The target is a HEPN domain-containing protein from Pseudomonas amygdali.

Target sequence: MLGASLELRTHLHDKGYDAFGSPVSKASSRFHRFLSFITSSRKIPYPPLKIAQVCSALESLFSTSTSELTHRLSERVAHFLGGTAEVMEGRYQFMKKAYAIRSQVTHGSHIKKLDIDASPVISEGLLDLCREIVFLILRDSTKQAVVYGSNEFIEDYFRKALFR

Starting minibinder: MEAQIKFLIKFAKILKKNEDITDADKEYLKKQIEKLEKLLEKFKKSGGKPDDKFEKTYEKVQKKVVNPPLFKRDGDEEEEKQ

This is the structural model for those sequences.
Amino acid sequence: MLGASLELRTHLHDKGYDAFGSPVSKASSRFHRFLSFITSSRKIPYPPLKIAQVCSALESLFSTSTSELTHRLSERVAHFLGGTAEVMEGRYQFMKKAYAIRSQVTHGSHIKKLDIDASPVISEGLLDLCREIVFLILRDSTKQAVVYGSNEFIEDYFRKALFR
Amino acid sequence: MEAQIKFLIKFAKILKKNEDITDADKEYLKKQIEKLEKLLEKFKKSGGKPDDKFEKTYEKVQKKVVNPPLFKRDGDEEEEKQ
Repeated sequence: MLGASLELRTHLHDKGYDAFGSPVSKASSRFHRFLSFITSSRKIPYPPLKIAQVCSALESLFSTSTSELTHRLSERVAHFLGGTAEVMEGRYQFMKKAYAIRSQVTHGSHIKKLDIDASPVISEGLLDLCREIVFLILRDSTKQAVVYGSNEFIEDYFRKALFR
Repeated sequence: MEAQIKFLIKFAKILKKNEDITDADKEYLKKQIEKLEKLLEKFKKSGGKPDDKFEKTYEKVQKKVVNPPLFKRDGDEEEEKQ
């Protein structure tokens, strides 16, 4: 009884997607939180706030640390999706734009008029990017392993991506 | 292909449990899960060699699982109406 229970908890902790038995599986909680942030963002009509919520979804998916998220998130999104250097650079720069709006929302300052005006287009582009991420995960077992992986697995995955 | 269909069923079940989706979205997902379970059985009965239309049908259901429950409407709903 105890040996089987311990073995099951160890196995479930490492799987990431088990949904249950394990009272605390950090890896499965990460992808599930991503999905929860996306579904809740559907209820947000104001584009700057929707951008902030969707940025939080991407942080849930790719961040393993509570600090220094801005530059690393933009890099991780670009590397996860991949493509030519030009495509990846474009996605990196797009993510930086989205995160700049999230930063204004988070700090409670007024949001610049130009950023408010741009936010509907940026919001739709950010959701399109998330849709692409979801389809990639559904079709690619390597990407599934990343989003269900331990923090160590995710850090190793993105560390290796830097040396391309 | 069999592993992809199984994973999509799991994904749809996770979305169905999500507290932020509506009862209508849950019922919609129930229907898509039923379609996926039928597609999985069809794939198994074919010995992994389904007919030429199988992949297109699977891709339509995959889009229906993702787009309405997670993302607002785009062009994908127009295919359903036809």

All structures and effects on binding described here come from a prediction model, and none has been measured in a laboratory.

With glutamine 62 to arginine in place, the binder is predicted to fall far short of the starting design. In the binder's third helix, Gln62 rests against the target's Phe135 and hydrogen bonds to its Arg139. The mutant cannot be placed reliably on the target. A plausible reason is that a positive charge now faces another positive charge, where a neutral amide fitted before.

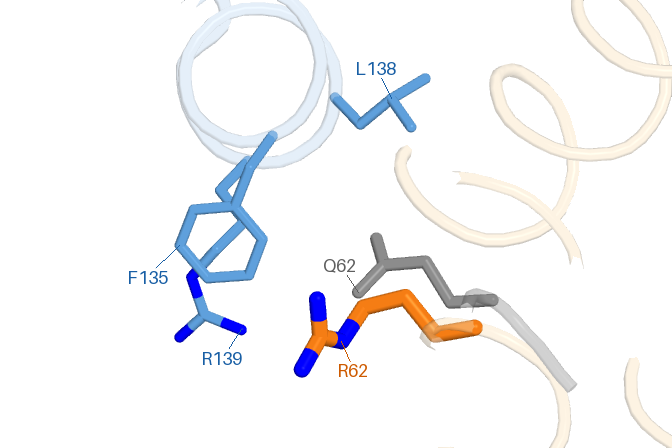
Glutamine 62 to arginine near target Phe135, Leu138 and Arg139, with the old side chain gray, the new one orange and target residues blue. Dashes in these pictures mark polar contacts in a single prediction; the text follows the consensus of the predictions, so the two can differ.

Carrying asparagine 18 to histidine, the binder is impaired in predicted binding relative to the starting design. Asn18, in the loop after the first helix, touches and hydrogen bonds to target Thr39. Histidine keeps that bond and adds one to target Ser36, but its packing shifts from Thr39 to Ser36, and binder Asp20 loses touch with target Ser40. The bulkier ring may unsettle the loop more than the extra bond can repay.

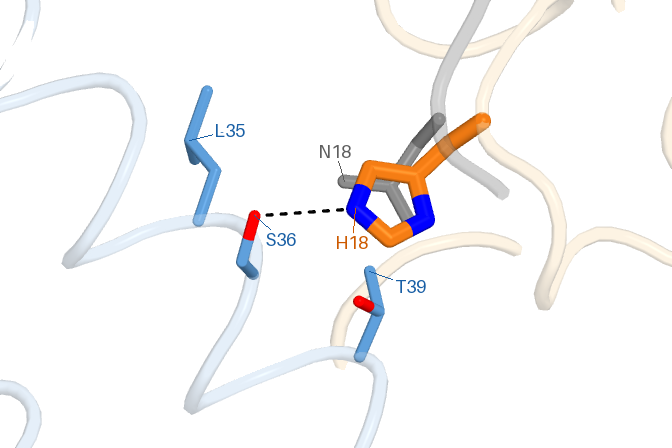
Asparagine 18 to histidine, with target Leu35, Ser36 and Thr39.

For glutamine 62 to lysine, the computed verdict is strongly unfavorable. As with arginine, no dependable bound arrangement emerges to replace the one in which glutamine meets target Phe135 and Arg139. Lysine and arginine differ in shape but share a charge, which strengthens the inference that repulsion from Arg139 is the trouble.

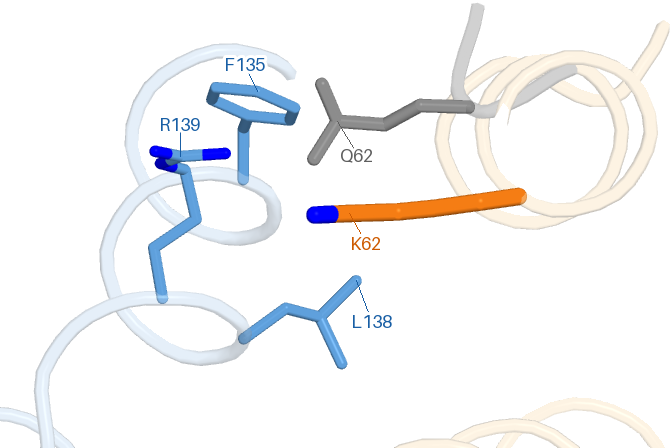
Glutamine 62 to lysine, with target Phe135, Leu138 and Arg139.

Given phenylalanine 7 to methionine, the binder is expected to engage the target far less readily. Phe7, in the first helix, lies against target Ile137, Leu138, Gln144 and Tyr148, and with methionine the model finds no convincing complex. Methionine is also hydrophobic, but a flexible chain probably cannot replace the broad, rigid face of a ring.

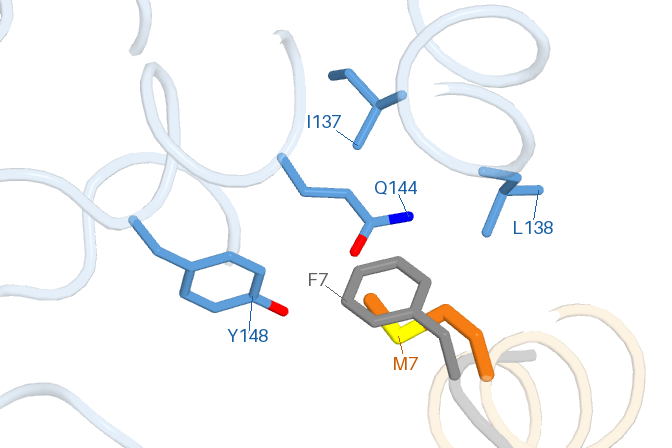
Phenylalanine 7 to methionine, with target Ile137, Leu138, Gln144 and Tyr148.

Here is what asparagine 18 to aspartate does: it raises predicted affinity. Aspartate touches and hydrogen bonds to target Thr39 just as asparagine did, so the contacts alone do not explain the gain. Unlike histidine, it preserves the size of the side chain, and its charged carboxylate may accept a stronger hydrogen bond. This mutant becomes the best design so far, and Asp18 is carried forward.

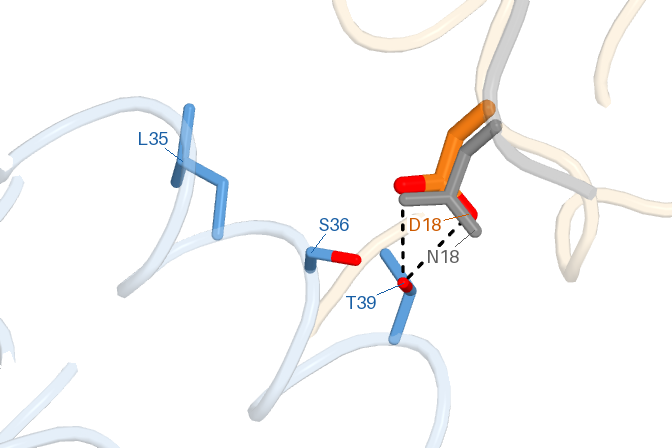
Asparagine 18 to aspartate, with target Leu35, Ser36 and Thr39.

The next mutant carries phenylalanine 7 to methionine, now alongside Asp18, and in the model it greatly underperforms the best design so far. Here the ring sits against target Leu138, Gln144 and Tyr148, and replacing it again leaves the binding mode unresolved. The improved loop evidently cannot compensate.

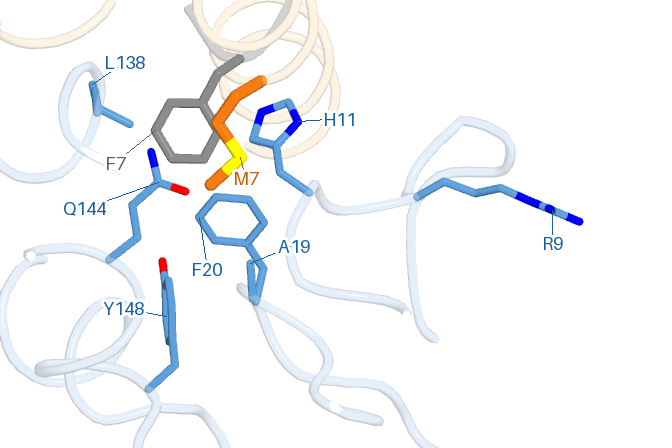
Phenylalanine 7 to methionine, with target residues including Leu138, Gln144 and Tyr148.

With phenylalanine 71 to leucine in place, predicted binding drops far below that of the best design so far. Phe71, at the end of the third helix, nestles among target Ile38, Leu127, Cys130, Arg131 and Val134. Leucine reaches only Arg131. Binder Gln62 gains contact with target Leu138, and binder Leu70 with target Val134, but these apparently do not make up for leaving a largely hydrophobic pocket unfilled.

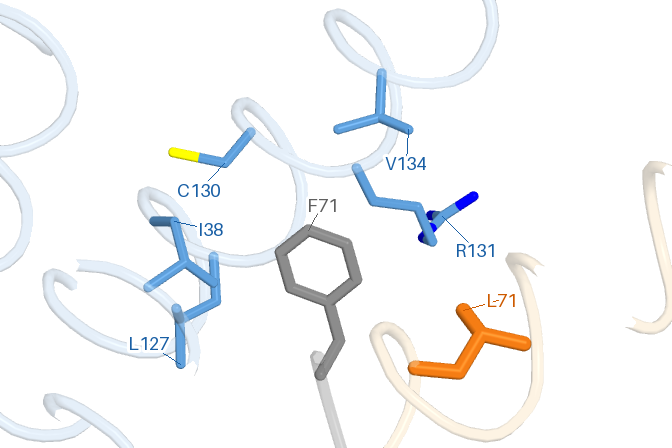
Phenylalanine 71 to leucine, with target Ile38, Leu127, Cys130, Arg131 and Val134.

Carrying glutamine 62 to methionine, the binder is essentially unchanged in predicted binding. In the best design so far, Gln62 touches only target Phe135. Methionine extends to Leu138 and Arg139 as well, and binder Glu59 forms a salt bridge with Arg139. More contacts bring no clear benefit, so glutamine stays. That a long, uncharged side chain is tolerated fits the idea that charge undid arginine and lysine.

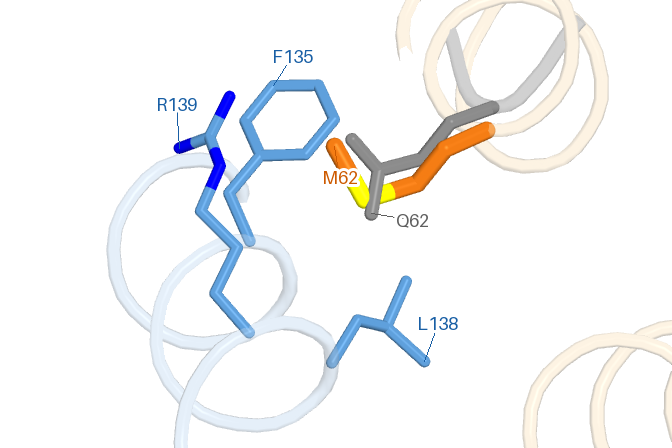
Glutamine 62 to methionine, with target Phe135, Leu138 and Arg139.

For aspartate 20 to asparagine, the computed verdict is favorable. Asp20, in the same binder loop as Asp18, lies against target Thr39, Ser40 and Lys43 and makes a salt bridge with Lys43. Asparagine keeps the packing and trades the salt bridge for hydrogen bonds to Thr39 and Lys43. An amide can both donate and accept hydrogen bonds, which may suit this spot, and it also removes a negative charge close to Asp18. Asn20 joins the best design so far.

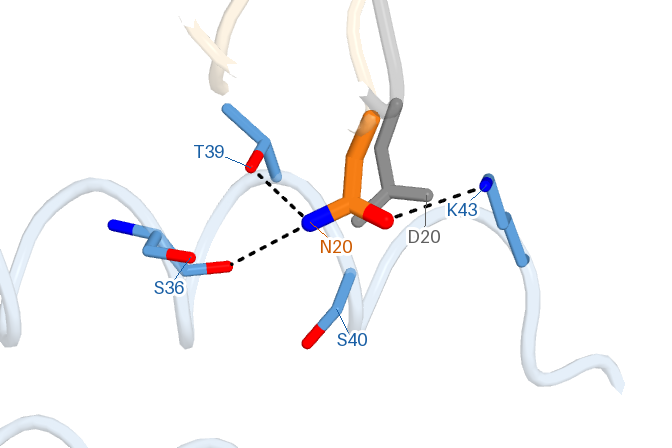
Aspartate 20 to asparagine, with target Ser36, Thr39, Ser40 and Lys43.

Given proline 68 to lysine, the binder is expected to bind more readily than the best design so far. Pro68, in the third helix, makes a backbone hydrogen bond to target Arg42, whereas lysine has no lasting contact with the target. The interface therefore offers no explanation. One possibility is that removing a proline lets the helix end settle more comfortably, just ahead of binder Leu70 and Phe71. Lys68 is kept along with Asp18 and Asn20.

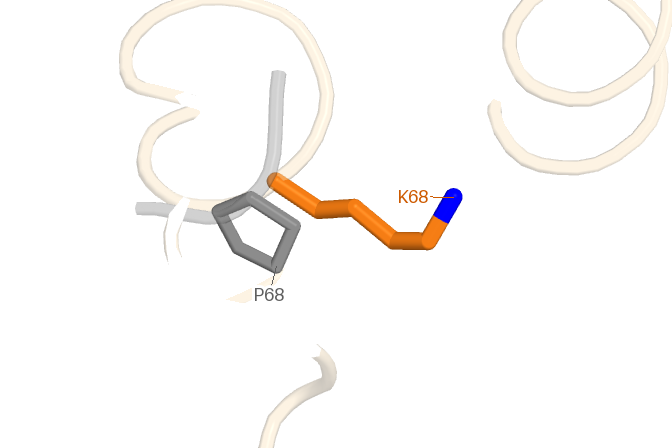
Proline 68 to lysine, with no target residue close enough to be drawn.

Here is what lysine 10 to methionine does: it leaves predicted affinity about where it was. Both side chains, on the binder's first helix, only graze target Tyr148. Exchanging a charge for a hydrophobic group probably matters little so far toward the rim of the interface, and lysine is retained.

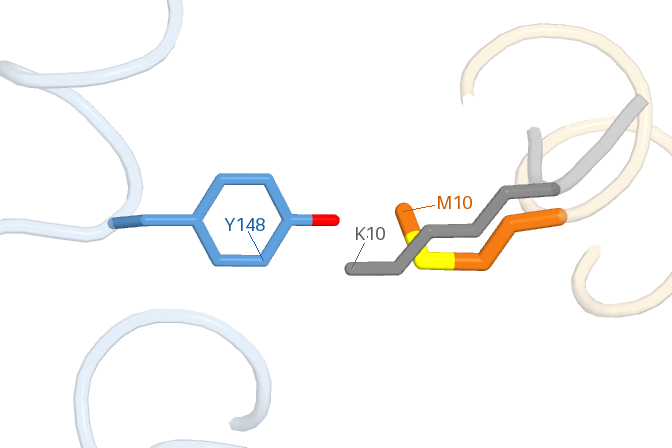
Lysine 10 to methionine, with target Tyr148.

Next is the mutant carrying phenylalanine 71 to proline, which underperforms the best design so far in predicted binding. Proline abandons the pocket formed by target Ile38, Leu127, Cys130, Arg131 and Val134 and touches Arg42 instead. Other contacts rearrange: binder Leu70 moves from target Leu35 to Leu127, Ile14 gains Leu35, Gln62 gains Leu138, Phe11 loses Leu138 and Lys72 loses Arg42. As with leucine, the missing ring is the likely cost. The contacts do not settle why this setback is milder, and the two mutations were made in different backgrounds.

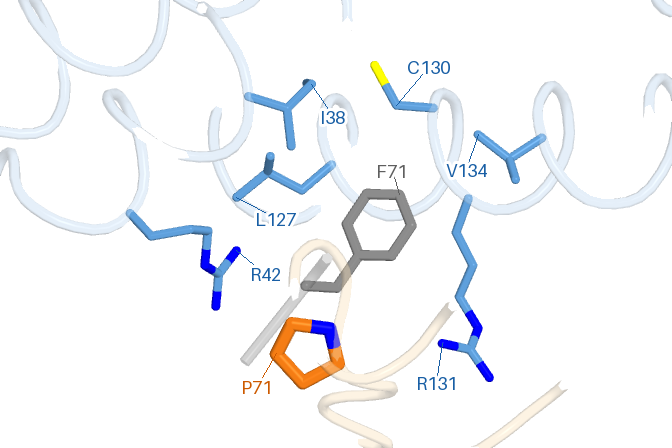
Phenylalanine 71 to proline, with target Ile38, Arg42, Leu127, Cys130, Arg131 and Val134.

With phenylalanine 11 to lysine in place, the binder is predicted to fare far worse than the best design so far. Phe11 projects from the first helix onto target Phe31, Leu35, Val134 and Leu138, an entirely nonpolar patch. The mutant yields no trustworthy complex. Lysine would both give up the ring's packing and bury a charge with no partner there.

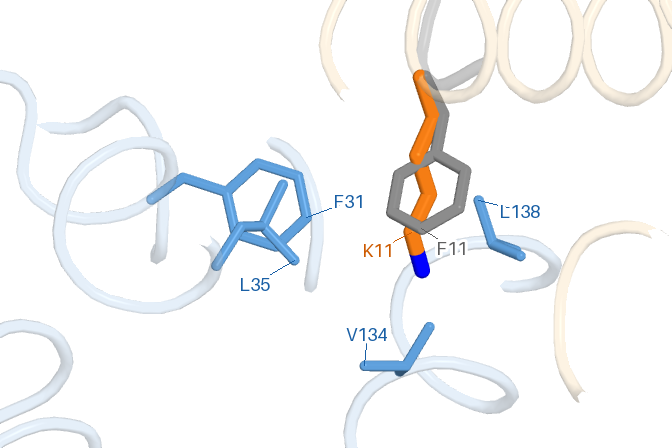
Phenylalanine 11 to lysine, laid onto the earlier design's pose, with target Phe31, Leu35, Val134 and Leu138.

Carrying leucine 70 to tyrosine, the binder is severely impaired in predicted binding. Leu70, in the third helix, fits against target Leu35 and Ile38. Tyrosine keeps Leu35 but exchanges Ile38 for Thr39, and the neighboring binder Phe71 loses target Leu127. The larger side chain seems not to fit the same space, and may pull its neighbor partly out of the pocket.

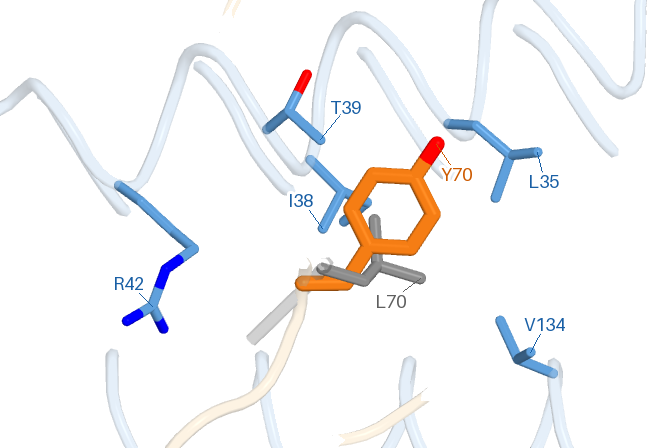
Leucine 70 to tyrosine, with target Leu35, Ile38, Thr39, Arg42 and Val134.

For phenylalanine 7 to tyrosine, the computed verdict is strongly unfavorable. Phenylalanine is seated against target Ile137, Leu138, Gln144 and Tyr148, yet adding just a hydroxyl leaves the model unsure how the binder docks. That group may be crowded or buried without a partner. Taken with methionine, this suggests a site that selects for exact shape as well as hydrophobicity.

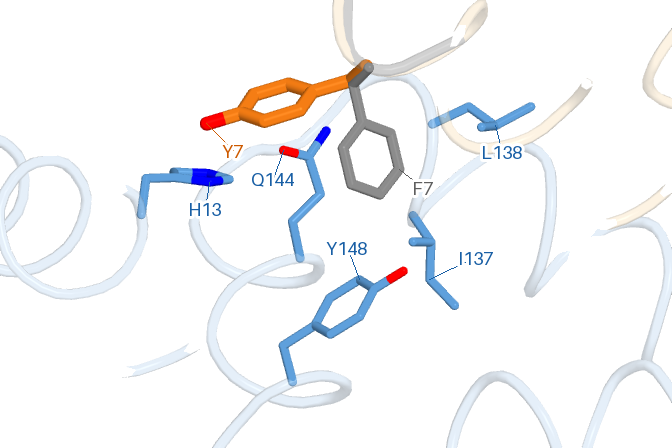
Phenylalanine 7 to tyrosine, laid onto the earlier design's pose, with target His13, Ile137, Leu138, Gln144 and Tyr148.

Given glutamine 62 to methionine, now with Asn20 and Lys68 present, the binder is expected to bind about as before. Methionine again adds target Leu138 and Arg139 to the Phe135 contact, and binder Glu59 again pairs with Arg139. The added contacts make no clear difference in either background, and glutamine remains.

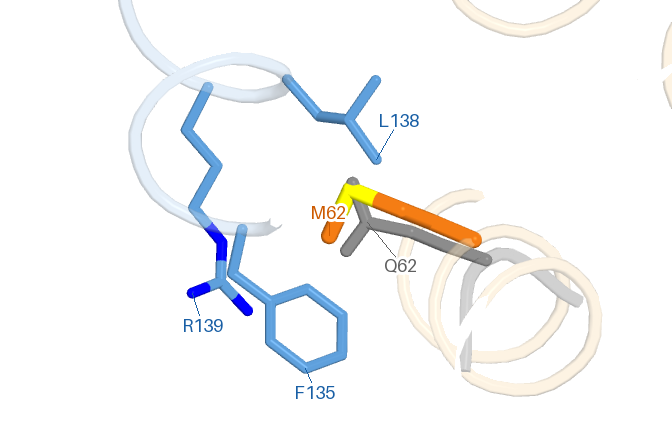
Glutamine 62 to methionine, with target Phe135, Leu138 and Arg139.

Here is what isoleucine 14 to valine does: it keeps predicted affinity roughly level with the best design so far. Ile14, in the binder's first helix, leans on target His32, and the shorter valine does the same. The extra carbon appears to contribute little, and the mutation is not carried forward.

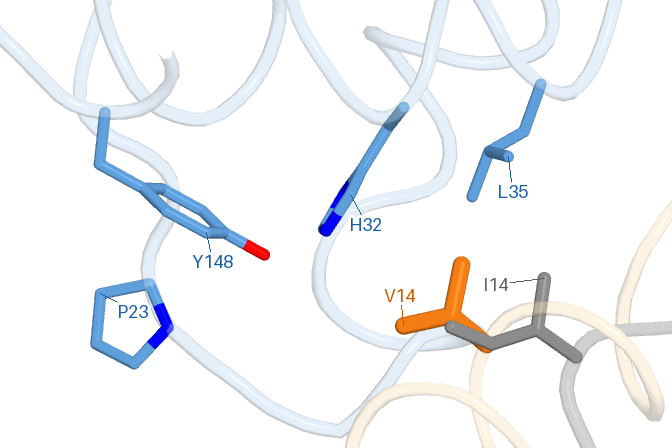
Isoleucine 14 to valine, with target Pro23, His32, Leu35 and Tyr148.

The best design overall combines asparagine 18 to aspartate, aspartate 20 to asparagine and proline 68 to lysine. It is predicted to bind far better than the starting design, with a confidently modelled interface.

Final sequence: MEAQIKFLIKFAKILKKDENITDADKEYLKKQIEKLEKLLEKFKKSGGKPDDKFEKTYEKVQKKVVNKPLFKRDGDEEEEKQ

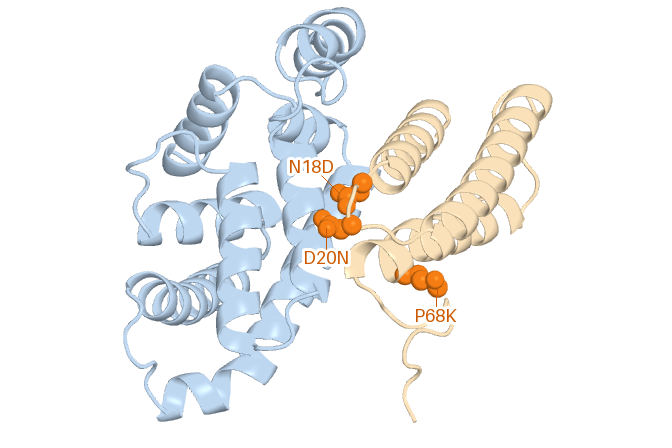
The whole final complex, with the target pale blue, the binder pale orange and the side chains that differ from the start as orange spheres.

The predictions favor a binder that covers this target's hydrophobic helical surface with closely fitting side chains. They favor phenylalanine at binder position 7 against target Leu138 and Tyr148, at 11 against Phe31, Leu35, Val134 and Leu138, and at 71 in the pocket between Ile38, Leu127, Cys130, Arg131 and Val134. Leucine at 70 suits target Leu35 and Ile38. Binder Leu8, Leu15 and Val66 add to this nonpolar face, and binder Arg73 forms a salt bridge with target Asp128, though none of these was varied.

At the polar edge, around target Thr39 and Lys43, the predictions favor small hydrogen-bonding side chains: aspartate at binder position 18 and asparagine at 20. Lysine is preferred to proline at 68 despite making no steady contact. Position 62 accepts uncharged glutamine or methionine, and positions 10 and 14 tolerate the substitutions tried.

The changes to avoid, on these predictions, are a positive charge at 62 facing target Arg139, a charge in the nonpolar patch at 11, bulky rings at 18 or 70, and smaller residues at 71. At position 7, even replacements as similar as methionine and tyrosine are strongly disfavored.